The target is a winged helix DNA-binding protein from Alphaproteobacteria.

Target sequence: MSGEPLKKAQESAAESPRALRDLIGYHLKRASAWDLHNANAALEAAGVRTVPMSVLLTITEKPGISSAEICRILRMQRANIVPVLAELEARGLFLREADPDDNRIQRLFPTAKGREEAQRMLGLISAHEERMLAGLTMAERDELRRMLAIIWREDGEG

Starting minibinder sequence: DEDEDEDEEEEDEELLEAFLEFLMRLIDRLIRAIKNGDPELTAKLLQRVIIFAKHFIENAEQILQ

Folding the sequences together gives this model.
Amino acid sequence: MSGEPLKKAQESAAESPRALRDLIGYHLKRASAWDLHNANAALEAAGVRTVPMSVLLTITEKPGISSAEICRILRMQRANIVPVLAELEARGLFLREADPDDNRIQRLFPTAKGREEAQRMLGLISAHEERMLAGLTMAERDELRRMLAIIWREDGEG
Amino acid sequence: DEDEDEDEEEEDEELLEAFLEFLMRLIDRLIRAIKNGDPELTAKLLQRVIIFAKHFIENAEQILQ
């Protein structure tokens, strides 16, 4: 758990105009960019690409899902999922079965290898988050999660 | 920690249920193909049942062990 990433964020904020640094939204944007950059770096170092990962995770969480359903969930064009599924299938990470009542529908199920790979991918994300939040206590992390959820969900006012 | 364990158990149960429900649908189709006297479809469905059942067993063994 290094203090260097936190120091880099603080130094960058000091270089920005003072009026911007006073806004919570400024820090939200910078924290989000930091999170995304370092999460992507961790995935890239492990050879994991985001779209194939998202597709595999969706299959593991929703066994029997069709490719059309995945496209709807992930906001993908139908043509764009084909090569992704081909890649994952070539790696033995899921199995494809025609629906018994409608052979036009392909149902997708994770293999045991696919579930292991999904867990490895989730572990990379979790490890990154732990490193990013290492300067916060568990109580502070819980409170941060609660406050951020208020900001984006509109729960109490919708 | 307990909440995470409960979520994993629910996900495991949902996975096994989805596999089993699909396997049952394949078997139902196989039974109908046999009753209709369709040997080509029967052979194809039997092969699919065997392969899919192997994957169901493999996943179940990892979860239940």

All structures and binding effects described here were computed, and none was measured.

## Design 1: L15I/R32E/T42A/R48D

L15I/R32E/T42A/R48D was predicted to weaken binding relative to the starting sequence, which remained the baseline. In the binder's second helix, R48 had made a salt bridge with target E97 and a hydrogen bond to the backbone of target A98. Aspartate lost both and put a negative charge beside E97. In the first helix, L15 had packed against target P63, P110 and R115, whereas isoleucine missed P110.

Binder positions 32 and 42 made no steady contact before or after, and binder R29 gained a salt bridge with target D101. The charge reversal was an obvious suspect, but this design could not separate the four substitutions.

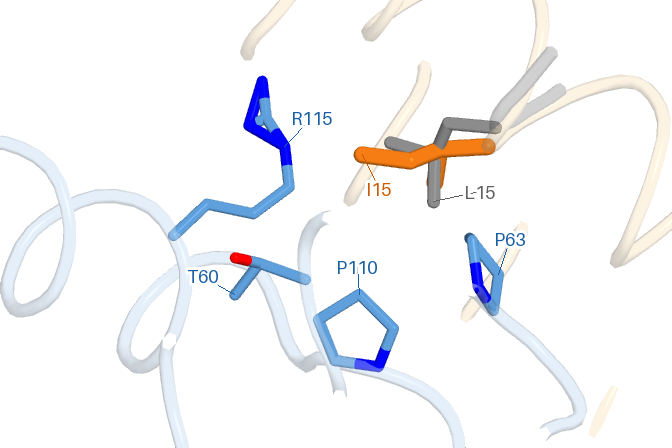
L15I beside target T60, P63, P110 and R115, with the old side chain in gray, the new one in orange and target residues in blue. Each close-up shows one of several predicted models, with close polar atoms joined by dashes; the text counts only contacts that most of the models share.

## Design 2: L15F/F22H/R29W/N59Q

Predicted affinity after L15F/F22H/R29W/N59Q stood about level with the baseline, and the substitutions were not kept. On the binder, F15 retained leucine's partners. H22 kept most of phenylalanine's packing, losing target D99 but adding a hydrogen bond to target E97. W29 preserved arginine's packing and backbone hydrogen bond at target P100, and also bonded to target D101.

Binder position 59 traded its hydrogen bond to target R115 for one to the target P110 backbone. Elsewhere, binder F19 lost target L95, and binder Q62 lost its bonds to target R115 and E116. Gains and losses may have cancelled.

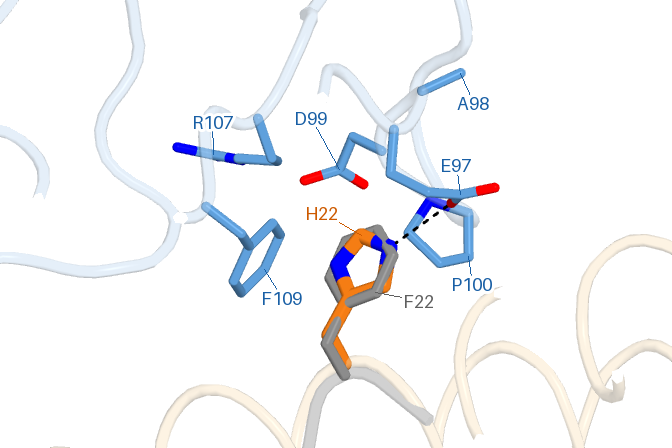
F22H among target E97, A98, D99, P100, R107 and F109.

## Design 3: F22M

With F22M, the models suggested, binding would probably be improved. Binder F22, in the first helix, had lain against target E97, R107 and F109 on the strands and D99 and P100 in the loop between them. Methionine kept all but D99, and binder L26 now reached target E97. A flexible hydrophobic chain may have fitted this surface better than a rigid ring, letting the helix settle. F22M joined the baseline.

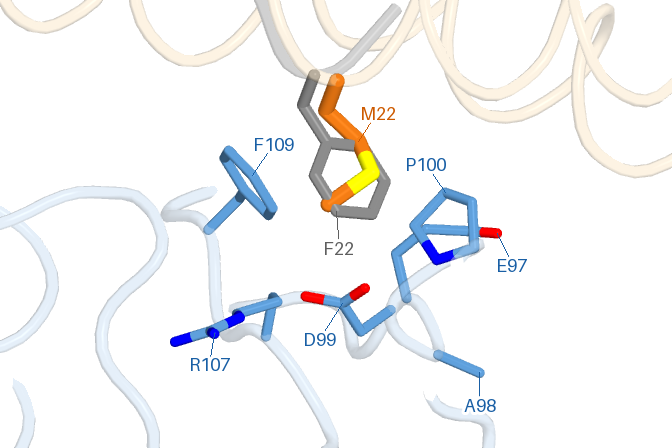
F22M with target E97, A98, D99, P100, R107 and F109.

## Design 4: L15Y

The predicted verdict on L15Y was strongly destabilizing for binding, so it was discarded. Tyrosine kept leucine's contacts with target P63, P110 and R115 and even added a hydrogen bond to the P110 backbone. However, binder F19 lost target L95, and binder N59 lost its bond to target R115. Since phenylalanine had been tolerated here in design 2, albeit with other changes, ring size alone seemed an incomplete explanation. Accommodating the hydroxyl may have disturbed the neighbors.

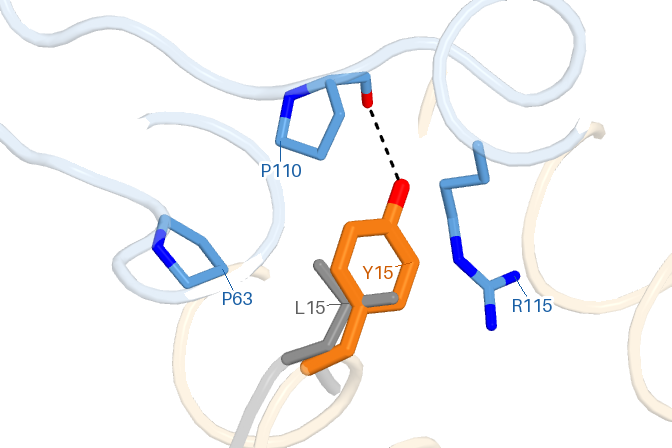
L15Y next to target P63, P110 and R115.

## Design 5: Q62S

Under Q62S, computed affinity held roughly steady, and the baseline was unchanged. Near the end of the binder's second helix, Q62 had packed against target A112 and hydrogen bonded to its backbone and to target R115 and E116. The much shorter serine kept only the R115 bond. The other interactions apparently contributed little, as is common for polar contacts that compete with water.

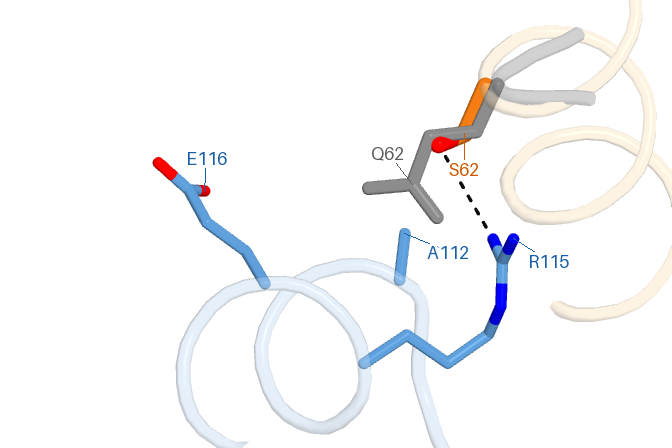
Q62S facing target A112, R115 and E116.

## Design 6: D12W/L15R/F19Y/F52Y

The binder bearing D12W/L15R/F19Y/F52Y fell far short of the baseline in the predictions and was dropped. It could not be placed reliably on the target, so its new contacts were unknown.

In the baseline, binder D12 formed a salt bridge with target R115, which tryptophan could not replace, and binder L15 touched that same arginine, a poor neighbor for another positive charge. Binder F19 and F52 both packed against target L95 and F109, a hydrophobic patch where added hydroxyls could be costly. Any of these might have contributed.

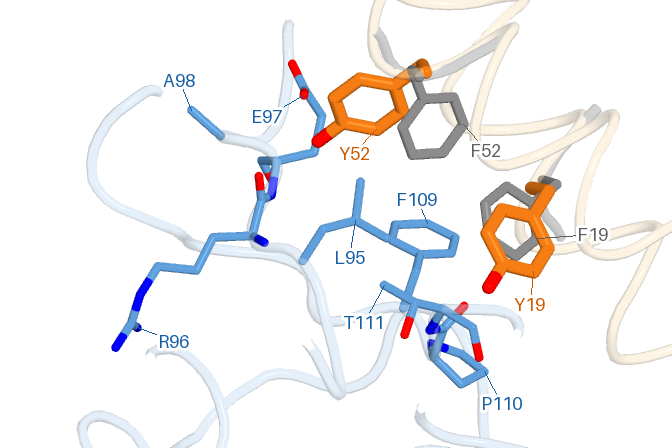
F52Y and F19Y laid onto the baseline's pose, near target L95, E97, F109 and P110.

## Design 7: R29F

R29F weakened predicted binding and was not kept. Binder R29, in the first helix, had both packed against P100 in the target loop and hydrogen bonded to its backbone. Phenylalanine retained the packing, but its side chain had no donor for the bond. Tryptophan, which does have one, had preserved that bond in design 2. Together these results suggested that hydrogen bond donation mattered here.

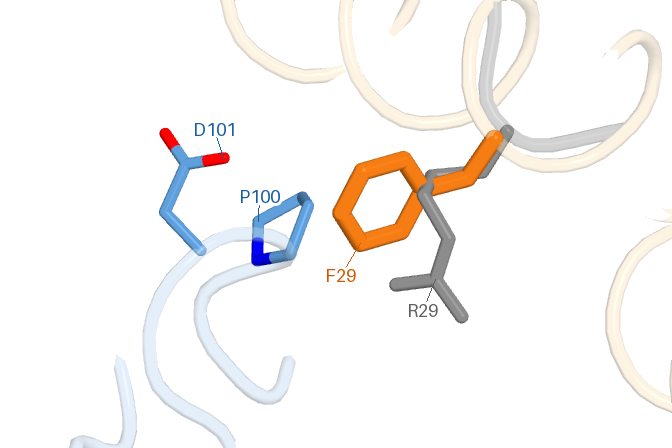
R29F at target P100 and D101.

## Design 8: F52Y

Modelled affinity after F52Y stood far below the baseline, so phenylalanine stayed. In the binder's second helix, either ring packed against target L95, E97 and F109, and binder A18 gained contact with F109. The losses lay elsewhere: binder R29, R48 and N59 gave up their hydrogen bonds to the backbone at target P100, A98 and P110, respectively.

The hydroxyl may have been hard to bury, shifting the binder enough to break bonds across the site. This substitution alone could have accounted for much of the drop in design 6.

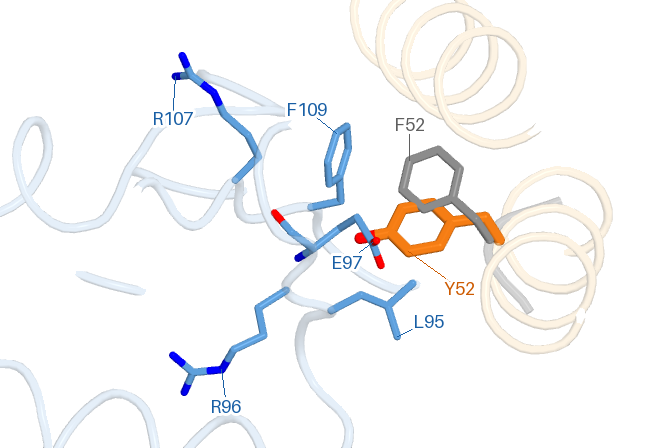
F52Y against target L95, R96, E97, R107 and F109.

## Design 9: L15I

With L15I alone, binding would probably be compromised, according to the models, and the baseline kept leucine. As in design 1, isoleucine touched target P63 and R115 but missed P110. Binder N59 also lost its hydrogen bond to target R115. Isoleucine branches closer to the backbone than leucine does, and in this setting that shape may have filled the space less well.

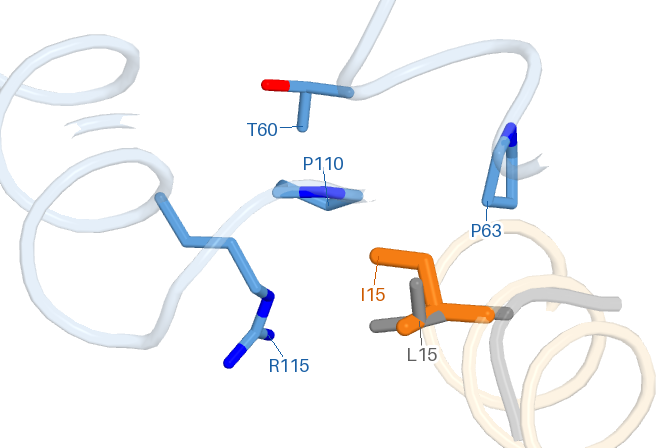
L15I with target T60, P63, P110 and R115.

## Design 10: F19M

The computed verdict on F19M was stabilizing for binding. Binder F19, in the first helix, had packed against target L95 and F109, while methionine touched only F109. Binder N59 gained a hydrogen bond to the backbone of target A112. The local contacts did not explain the improvement, though a slimmer side chain might have let the binder seat more comfortably. F19M was carried forward alongside F22M.

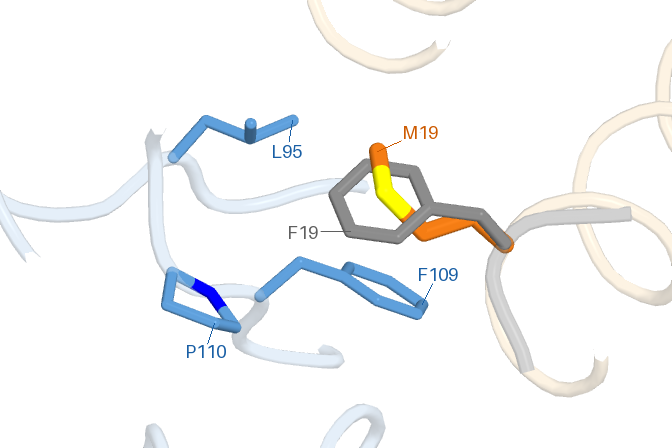
F19M near target L95, F109 and P110.

## Design 11: L15Y

Under L15Y, now on the baseline with both methionines, predicted affinity went down sharply, and the substitution was again discarded. Tyrosine once more kept leucine's partners and bonded to the backbone of target P110. Binder N59 lost its own bond to that backbone while gaining packing against target A112, and binder Q62 lost its bonds to target A112 and R115. The new hydrogen bond seemed to come at the expense of the second helix.

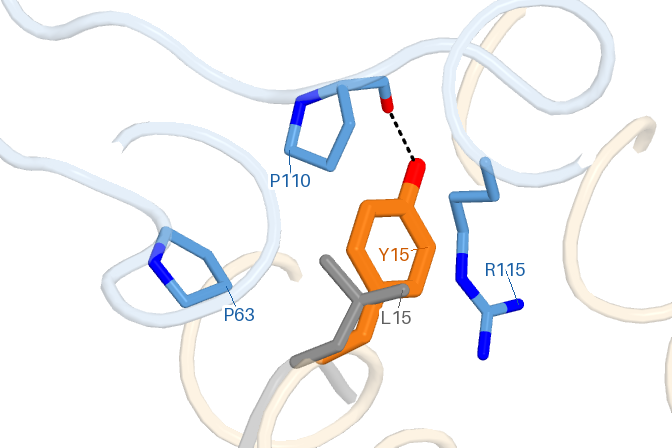
L15Y alongside target P63, P110 and R115.

## Design 12: N59M

The binder bearing N59M was predicted to perform much like the baseline, which stayed as it was. In the binder's second helix, N59 had hydrogen bonded to the backbone of target P110 and A112. Methionine instead packed against target P110, T111, A112 and R115.

Binder Q62 gained packing against target R115 but lost its bond to target E116, while binder L15 and H55 lost target R115 and T111, respectively. This looked like an even trade of polar bonds for packing, with methionine taking over surface from its neighbors.

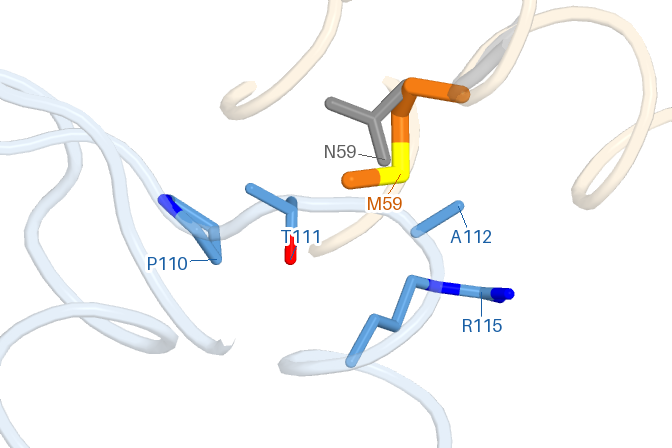
N59M among target P110, T111, A112 and R115.

## Design 13: Q62S

Q62S, repeated with F19M present, had no appreciable effect on predicted binding and was set aside. Serine again kept the hydrogen bond to target R115 and gave up glutamine's contacts with target A112 and E116. A small polar residue appeared sufficient here on either background.

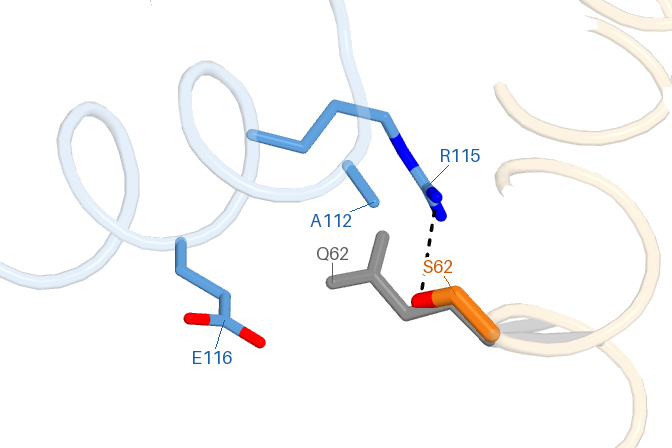
Q62S beside target A112, R115 and E116.

## Design 14: I51R

Computed affinity after I51R stood about level with the baseline, so isoleucine remained. Binder I51, in the second helix, had made no steady contact with the target. Arginine reached across to form a salt bridge with target E97 and a hydrogen bond to the backbone of target R96. Binder R48 already paired with E97, so another partner may have added only enough to repay the cost of ordering a long side chain.

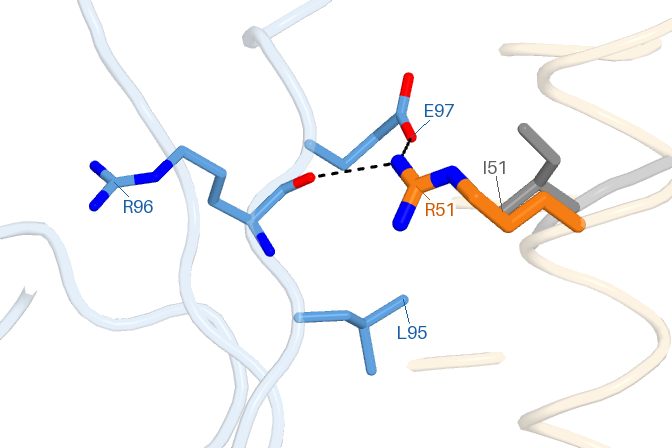
I51R with target L95, R96 and E97.

## Design 15: E11H

With E11H, predicted binding would probably be untouched, and the baseline did not change. Binder E11, in the first helix, had sat close to the like charge of target E61. Histidine removed that pairing but only grazed E61. The repulsion was presumably weak to begin with, perhaps because water screened it.

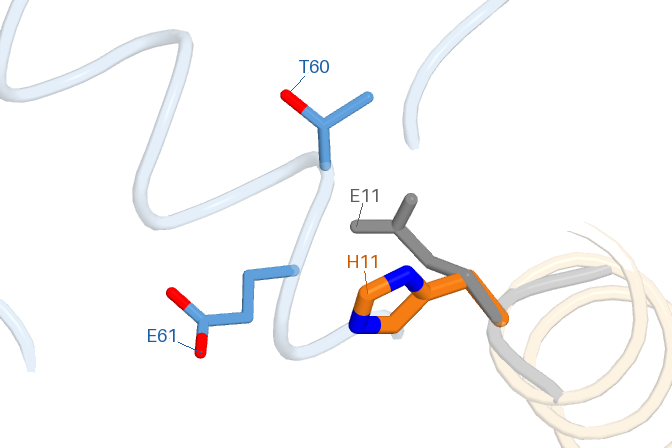
E11H near target T60 and E61.

## Design 16: R48Y

The modelled verdict on R48Y was strongly destabilizing for binding, and arginine stayed. Tyrosine packed against target E97 but replaced neither the salt bridge to it nor the hydrogen bond to the target A98 backbone. Binder F52 also lost contact with E97. Consistent with design 1, this spot seemed to need arginine's positive charge and hydrogen bond donors.

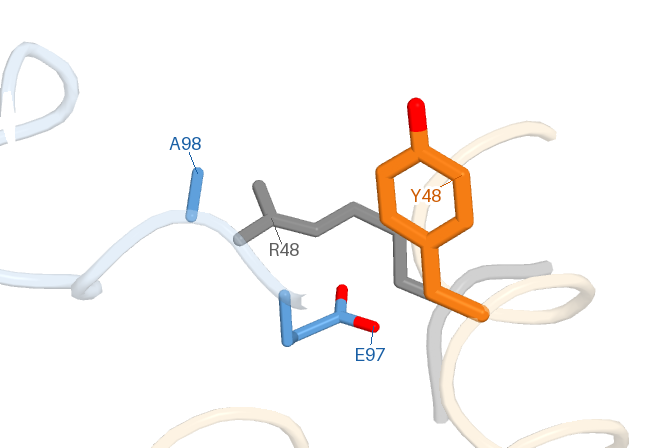
R48Y facing target E97 and A98.

## Design 17: L15I/I51R/N59M/Q62S

Under L15I/I51R/N59M/Q62S, predicted affinity went up, and all four substitutions entered the baseline. Tested singly, L15I had been unfavorable and the others roughly neutral. Together, binder I15 touched only target P110, giving up P63 and R115, while M59 exchanged asparagine's backbone bonds for packing against target P110, T111, A112 and R115. Binder R51 gained its salt bridge with target E97, S62 kept only the bond to target R115, and H55 lost target T111.

Methionine covering R115 may have freed isoleucine to settle on P110, the residue it had previously missed. No variant isolated that pairing, so the credit belonged to the combination.

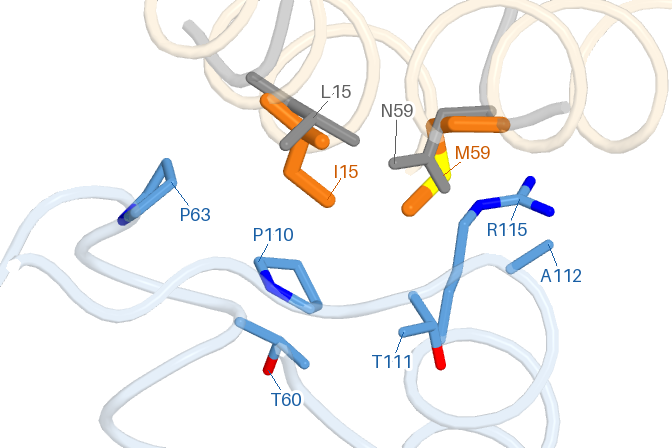
N59M and L15I with target T60, P63, P110, T111, A112 and R115.

## What the predictions favored

Design 17 was the best overall, with a confidently modelled interface and predicted binding far better than at the start. It carried L15I/F19M/F22M/I51R/N59M/Q62S.

Final sequence: DEDEDEDEEEEDEEILEAMLEMLMRLIDRLIRAIKNGDPELTAKLLQRVIRFAKHFIEMAESILQ

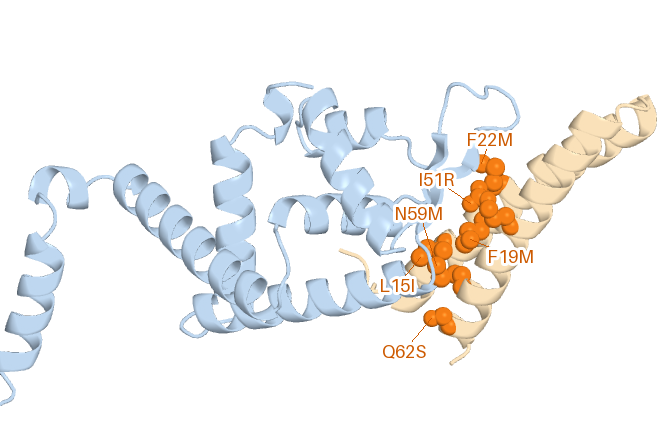
The whole final complex, with the target in pale blue, the binder in pale orange and side chains that differ from the start as orange spheres.

The predictions favored a hydrophobic center over the target's strands, with methionine at binder positions 19 and 22 and phenylalanine at 52, all meeting target F109. The target's acidic stretch was matched by binder arginines: R48 at E97 and the A98 backbone, R25 at D99 and D101, and R29 at D101 and the P100 backbone. Position 48 appeared to need the charge, and position 29 at least a hydrogen bond donor.

Around target P110 and R115, the models preferred binder I15 and M59 in combination with R51 and S62, while leucine was the better choice at 15 without those partners. A small polar residue sufficed at 62, and position 11 was indifferent to histidine.

The substitutions to avoid, by these predictions, were tyrosine at binder positions 15, 48 or 52, phenylalanine at 29, and probably an acidic residue facing target E97.